# Side-chain changes at a nanobody interface

The target was a nuclear transport factor 2 family protein from Flavobacterium.

Target sequence: MTPSEKIIHQLYTSIANGAISEMESCYSPNVKFHDPIFGTLKGMEVPKMWKMLIEKSKENLAIEYTIIKSNTYKGTAQWTAIYTFGKNKRQIKNIIKSEFHFKDGLIIKQNDDFNIWNWAKQAFGFSGFLFGWTGYMQKKIHDKAKFSLKNYKEAV

Starting nanobody, numbered sequentially along the chain: EVQLAESGGGLVEPGGSLRLSCAASGRTFDIVVMGWGRQAPGKQRELVATILGDGTTAYVDSVKGRFTISRDNAKNTVYLQMNSLKPEDTAVYYCNAIDLSDNLDITDSWGQGTQVTVSS

Predicted starting complex, target first:
């Protein structure tokens, strides 16, 4: 396993297992992250986001992944997050493609991409099918995710 | 918890009109979808009309042109104007709201319902 492949492996396994220190050690302090829900996050916001998501999942998170390609400078992987969501305990199966850039053995850039409408169908049910493609719904999801992250109190 | 209170049901002749209203109260964060479903005797509940906070609407085909949904975001209240009522519109009508919390929890709530009867 190459150094870049080890970092990708450590990231996904640490998130799945709730191993916070191992997750944090994957990232550069100057990392830039993007996904369809949170938008752009920088630096310490990135491990903070993962801490919040791990805590919120409460042992109901399963991760499967495949490393597609990597070299010293970049890598790609596909991963599936399986969890229950919301008060109605709706099952989410989210398929994400991640693009990584590496510097000095650390992730300096990560772009996650997935179908926000498909996510919204699962999260909101039929209303997500009808409206999950709309700018209104996607902006509401984004604004609430950012607000939740801003107000998340990290454990010691 | 979101609490929904419907009103405006009743008995009406075919071709008549009714206006349903529903207010959401209790602990709410952001009600992103409101709507109406109905359940006729011996049938499954069906969604009839929905409306987003920005005014975007959707209707089932059987009510298009006859029913109009609207909402008052300041009062978290949704309305259903029902015109040209038909006997097949007879059902218990239920208010629906989807609340999106600040931590992305979604609550899908339904009211206790109001009877609409269209007698021939």
């Amino acid at each position: 396993m190459t150094p870049s492949e080890k970092i990708i492996h450590q990231l996904y396994t640490s998130i799945a297992n709730g191993a916070i220190s191992e997750m944090e050690s994957c990232y550069s302090p100057n990392v830039k992250f993007h996904d369809p829900i949170f938008g752009t996050l920088k630096g310490m916001e990135v491990p903070k986001m993962w801490k919040m998501l791990i805590e919120k999942s409460k042992e109901n998170l399963a991760i499967e992944y495949t490393i597609i390609k990597s070299n010293t400078y970049k890598g790609t992987a596909q991963w599936t997050a399986i969890y229950t969501f919301g008060k109605n305990k709706r099952q989410i199966k989210n398929i994400i493609k991640s693009e990584f850039h590496f510097k000095d053995g650390l992730i300096i850039k990560q772009n996650d991409d997935f179908n926000i409408w498909n996510w919204a169908k699962q999260a909101f049910g039929f209303s997500g099918f009808l409206f999950g493609w709309t700018g209104y719904m996607q902006k509401k999801i984004h604004d609430k995710a950012k607000f939740s992250l801003k107000n998340y109190k990290e454990a010691v | 918890e979101v609490q929904l209170a419907e009103s405006g049901g009743g008995l009406v002749e075919p071709g008549g009109s009714l206006r349903l209203s529903c207010a959401a109260s209790g602990r709410t964060f952001d009600i992103v979808v409101m709507g109406w479903g109905r359940q006729a005797p011996g049938k499954q509940r069906e969604l009839v009309a929905t409306i987003l906070g920005d005014g975007t609407t959707a209707y089932v085909d059987s009510v298009k042109g006859r029913f109009t949904i609207s909402r008052d975001n300041a009062k978290n209240t949704v309305y259903l104007q029902m015109n040209s009522l038909k006997p097949e519109d007879t059902a218990v009508y239920y208010c629906n709201a989807i609340d999106l919390s600040d931590n992305l929890d979604i609550t899908d709530s339904w009211g206790q319902g109001t009877q609409v009867t269209v007698s021939s």

All structures and binding effects described here were computed, not measured.

## CDR2 and the aromatic surface around target F131

The first trial made two CDR2 changes, L52W and T56M, and came out about level with the starting design in the prediction. Both original side chains had rested on target F131. The tryptophan kept target Y136 and reached T134 and M137, while the methionine moved to target T134. With neither now on F131, the larger residues seem merely to have traded contacts. The starting design remained the template, the best design so far on which new changes were made.

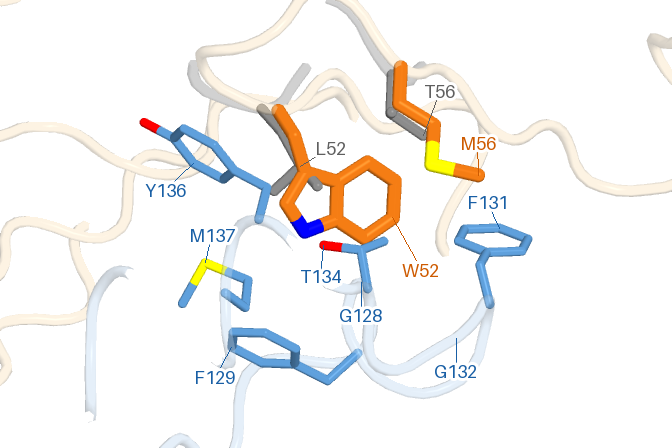
L52W and T56M near target F131, T134, Y136 and M137, with old side chains gray, new ones orange and target residues blue. Dashes in these pictures mark polar contacts in a single prediction; the text goes by what most predictions agree on, which may be fewer bonds.

The second trial paired T56R with L100I in CDR3 and came out far ahead in the prediction. Arginine kept the threonine's contact with target F131 and added T134, plausibly because its long side chain can lie along an aromatic surface. Isoleucine met the same target residues as leucine: F124, K140 and K144. Neither change could be credited alone, and both entered the template.

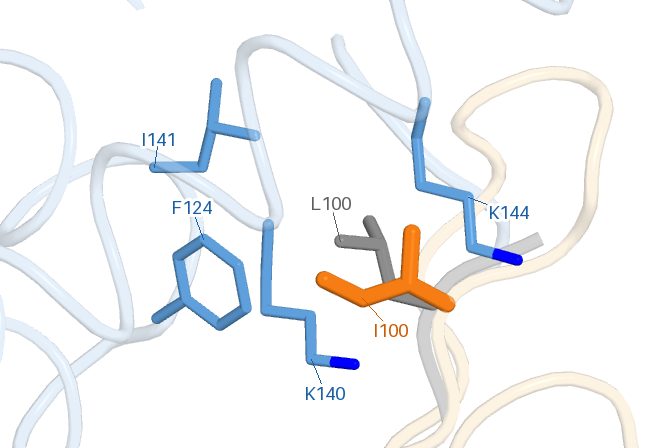
L100I among target F124, K140, I141 and K144.

## Target K140, K144 and their neighbors

D30N in CDR1 with D102Q in CDR3 came out far behind the template in the prediction. Binder D30 had formed a salt bridge with target K140, and binder D102 another with target K144. Amides retain polarity but lack the negative charge that complements lysine. That loss was a likely cause, though the variant could not be placed reliably on the target.

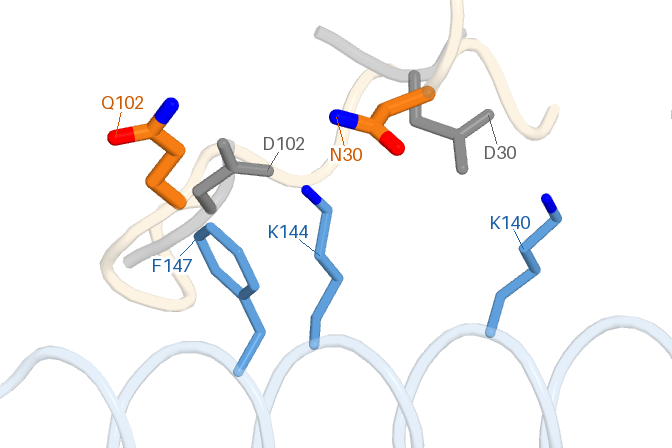
D30N and D102Q with target K140, K144 and F147.

In the next prediction, T50P in CDR2 with L104V in CDR3 fell far behind. Proline preserved the contacts with target L130 and F131, while the shorter valine kept target K144 and A145 but no longer reached F85. The lost packing may have mattered, as may proline's restriction of the backbone.

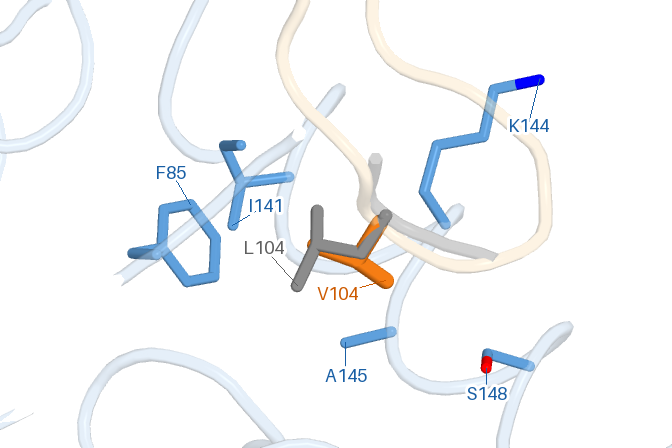
L104V near target F85, K144 and A145.

Combining D30P with I51L in CDR2 put the design far behind in the prediction. Binder I51 had only grazed target F131, whereas binder D30 had lain against both target K140 and K144. Proline removes the charge and can reshape a loop, but no dependable pose emerged to show either effect.

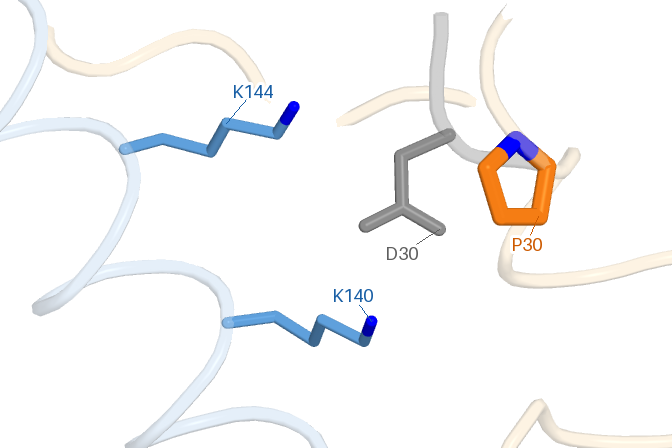
D30P, laid onto the template's pose, beside target K140 and K144.

## From target Y136 to the CDR3 contacts near target S148

The trial of D54L and R56I, both in CDR2, came out far behind in the prediction. Leucine lay against target Y136 as aspartate had. Isoleucine, however, lost the arginine's contact with target T134 and scarcely reached F131, and binder T50 and A58 both left target L130. Added hydrophobicity apparently could not replace reach and fit.

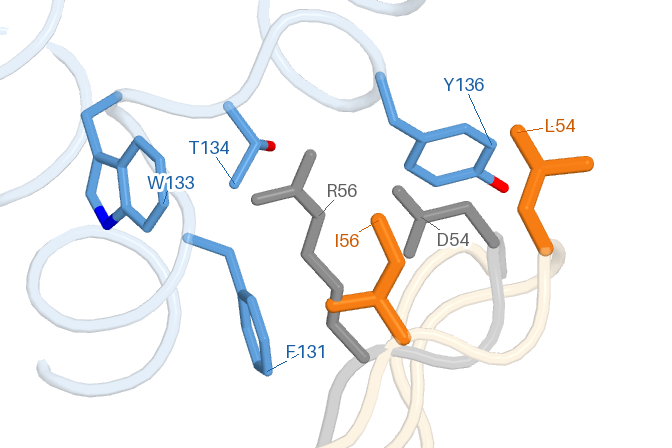
D54L and R56I near target F131, T134 and Y136.

R56T together with D102G also landed far behind the template in the prediction. The restored threonine touched target F131 but not T134. Glycine made a backbone hydrogen bond with target S148, but gave up the aspartate's salt bridge to target K144 and its packing on F147. Either side chain's loss could have been responsible.

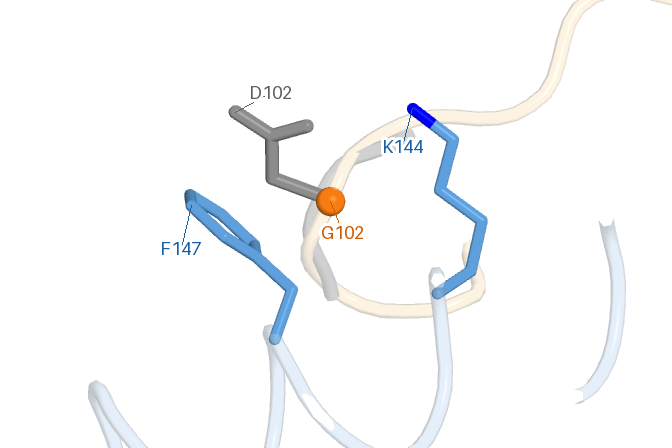
D102G beside target K144 and F147.

A58F in CDR2 with N103Y in CDR3 came out ahead in the prediction. Phenylalanine met target L130, as alanine had, and tyrosine kept the backbone hydrogen bond to target K56. Nearby, binder L47 regained target F126 while binder T50 lost L130. The rings may have buried more surface, but these similar contacts did not clearly explain the gain. Both changes joined the template.

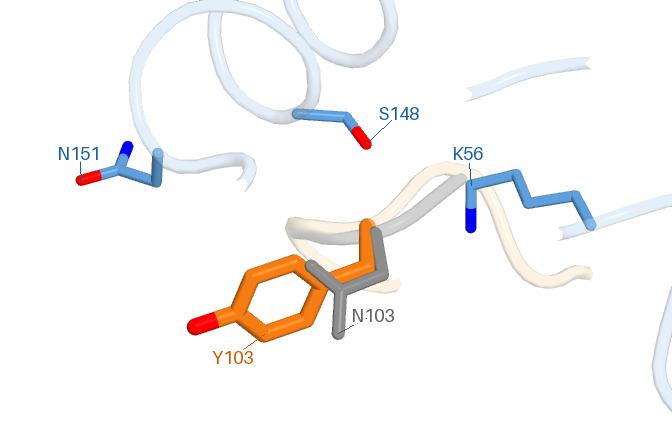
N103Y near target K56, S148 and N151.

## Target Y136 and the polar patch at N88 and R90

With G53W and D54R in CDR2, the design came out far behind in the prediction. Both new side chains lay against target Y136, which the aspartate had contacted and the glycine only brushed. Meanwhile, binder D30 lost its salt bridge to target K140 and its packing on K140 and K144. The added bulk or reversed charge may have disturbed the neighboring loop.

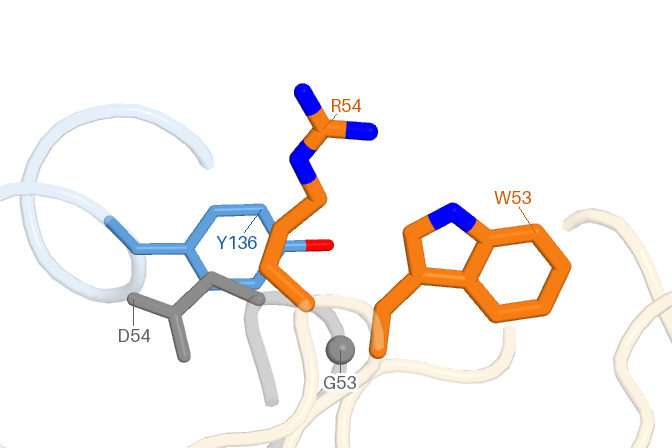
G53W and D54R beside target Y136.

Two CDR3 changes, D102K and D108W, left the design behind in the prediction. Lysine kept target F147 but lost the salt bridge to K144. Tryptophan spread over target N88, R90 and F124, replacing a backbone hydrogen bond to N88 and a salt bridge with R90. The extra packing seemingly did not repay the lost charge pairing.

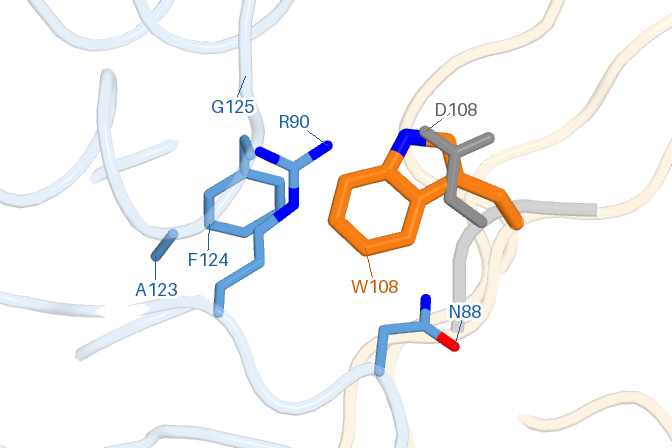
D108W near target N88, R90 and F124.

The prediction placed G53I, combined with T107M in CDR3, far behind. The glycine had lain at the edge of target Y136 and the threonine at the edge of target K87 and N88, so little direct contact was at stake. The variant had no trustworthy pose. One possibility was that CDR2 needed glycine's small size or backbone freedom.

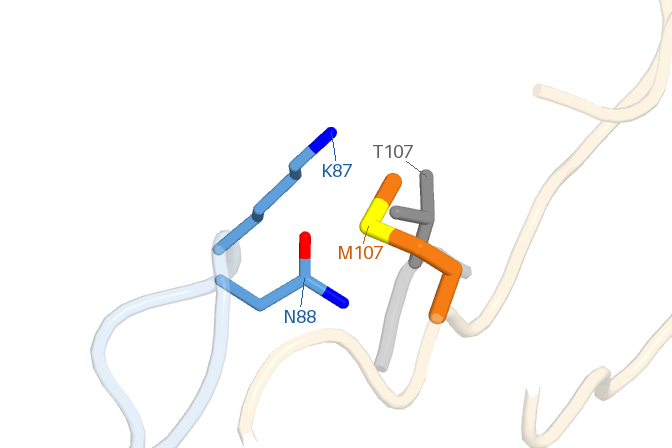
T107M beside target K87 and N88.

T50L with D108T came out far behind in the prediction. Leucine touched target F131 just as threonine had. The new threonine at binder position 108 only skimmed target N88 and F124, without the aspartate's bonds to N88 and R90. Binder V33 also lost target S127, and binder I98 lost target F124, suggesting a disturbance beyond the changed sites.

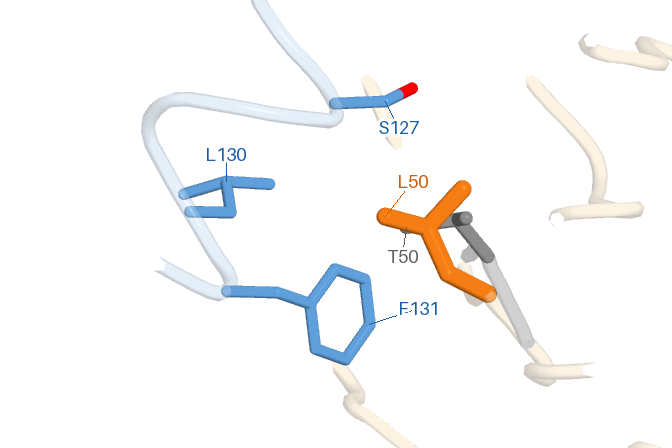
T50L near target S127, L130 and F131.

## Target F124 and the surrounding rim

Pairing L52K with I100F sent the design far behind in the prediction. Lysine retained target Y136 but lost the leucine's contacts with F131 and T134. Phenylalanine kept target F124 and K144 and added M137, K140 and I141. However, the nanobody shifted, and binder D30 lost its salt bridge to target K140. The ring may have gained its contacts at the expense of the overall fit.

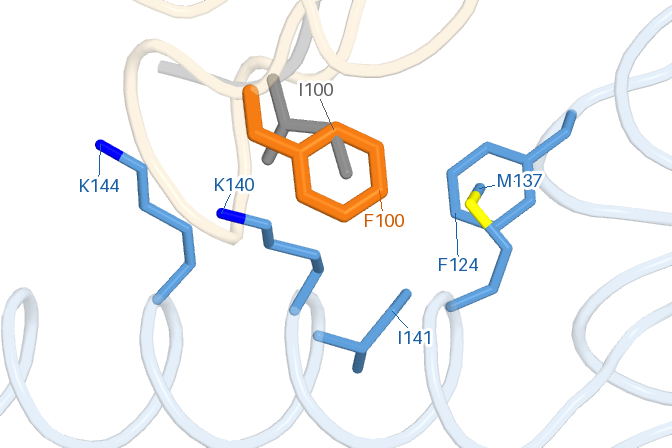
I100F among target F124, M137, K140, I141 and K144.

F29E in CDR1 with D108E came out ahead in the prediction. Binder F29 had made no consistent contact, whereas E29 formed a backbone hydrogen bond to target K140. Binder E108 only grazed target N88 and R90, losing the aspartate's bonds, and binder D30 lost its bridge to K140. In exchange, binder V32 gained target F124 and M137, and binder F58 gained target F126. That packing, or extra negative charge near the target lysines, may have outweighed the losses. The template took both changes.

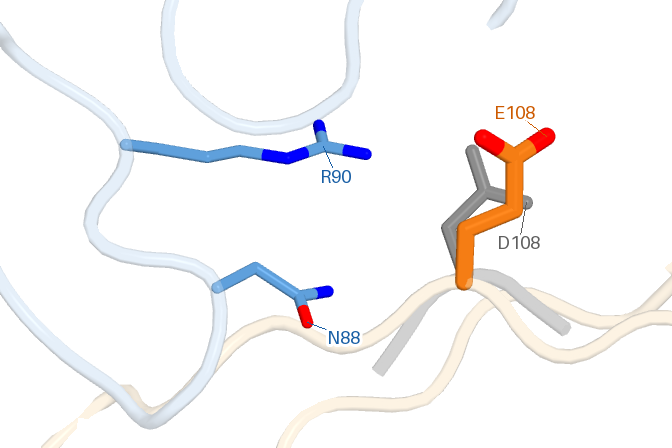
D108E beside target N88 and R90.

F58Y with D105E in CDR3 finished about even with the template in the prediction and was not kept. Tyrosine covered target F126 and L130 as phenylalanine had. Glutamate lost the aspartate's packing on target G86 and its hydrogen bond to the K87 backbone, so those contacts were either minor or compensated.

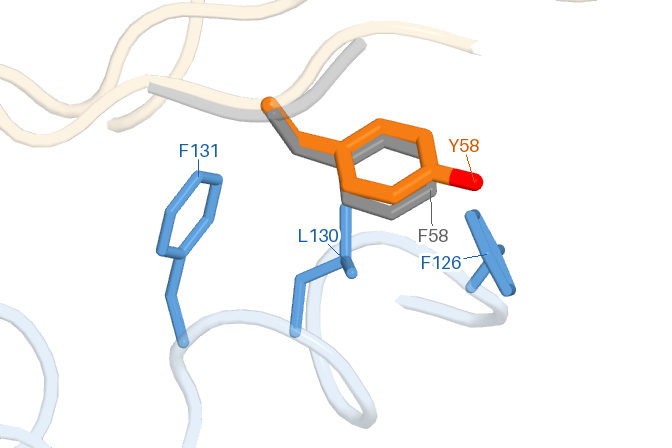
F58Y near target F126, L130 and F131.

D54V with Y103S came out far behind in the prediction. Valine preserved the contact with target Y136. In the template, binder Y103 by now lay against target M52, K56, S148 and Y152, whereas serine offered only a backbone hydrogen bond to K56. Losing the ring was a plausible cause, although every trial that replaced binder D54 had also fallen far behind.

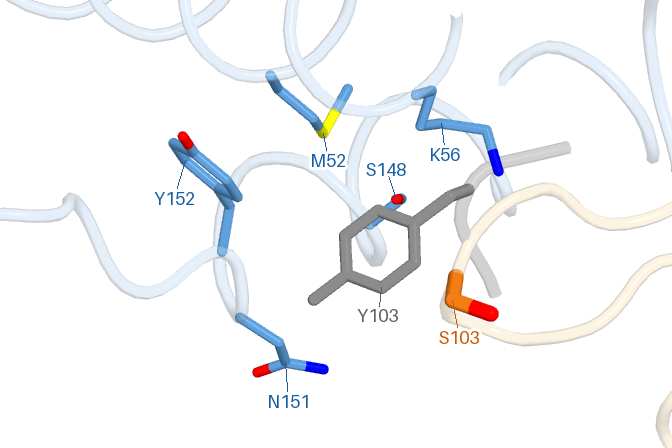
Y103S near target M52, K56, S148 and Y152.

## The whole interface

The best design carried F29E, T56R, A58F, L100I, N103Y and D108E, and came out far ahead of the starting nanobody in the prediction.

Its sequence: EVQLAESGGGLVEPGGSLRLSCAASGRTEDIVVMGWGRQAPGKQRELVATILGDGRTFYVDSVKGRFTISRDNAKNTVYLQMNSLKPEDTAVYYCNAIDISDYLDITESWGQGTQVTVSS

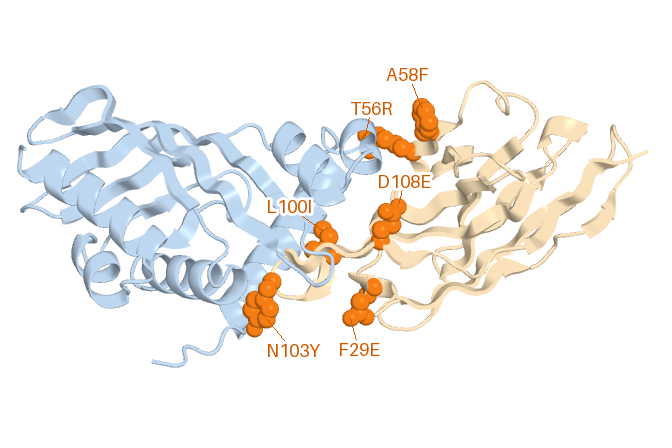
The whole final complex, with the target pale blue, the binder pale orange and side chains that differ from the start as orange spheres.

Because changes came in pairs, preferences at single positions remain inferences. On the target surface formed by F126, L130, F131, T134 and Y136, the predictions favored a binder with hydrophobic L52, long R56 and an aromatic ring at 58. In CDR3, they favored aliphatic I100 and L104 around target K144, with the unchanged binder I106 on target F124, and a broad ring at 103 reaching target M52 and Y152.

The predictions also favored acidic binder residues at 29, 30 and 102, facing target K140 and K144. They favored keeping binder D54 and an acid at 108 as well, although neither formed a salt bridge in the best design. Designs fared poorly with proline at binder position 30 or 50, bulk in place of G53, or smaller side chains at 103 and 104. Trading these acids for neutral or positive residues was consistently disfavored, even when the replacement touched more of the target.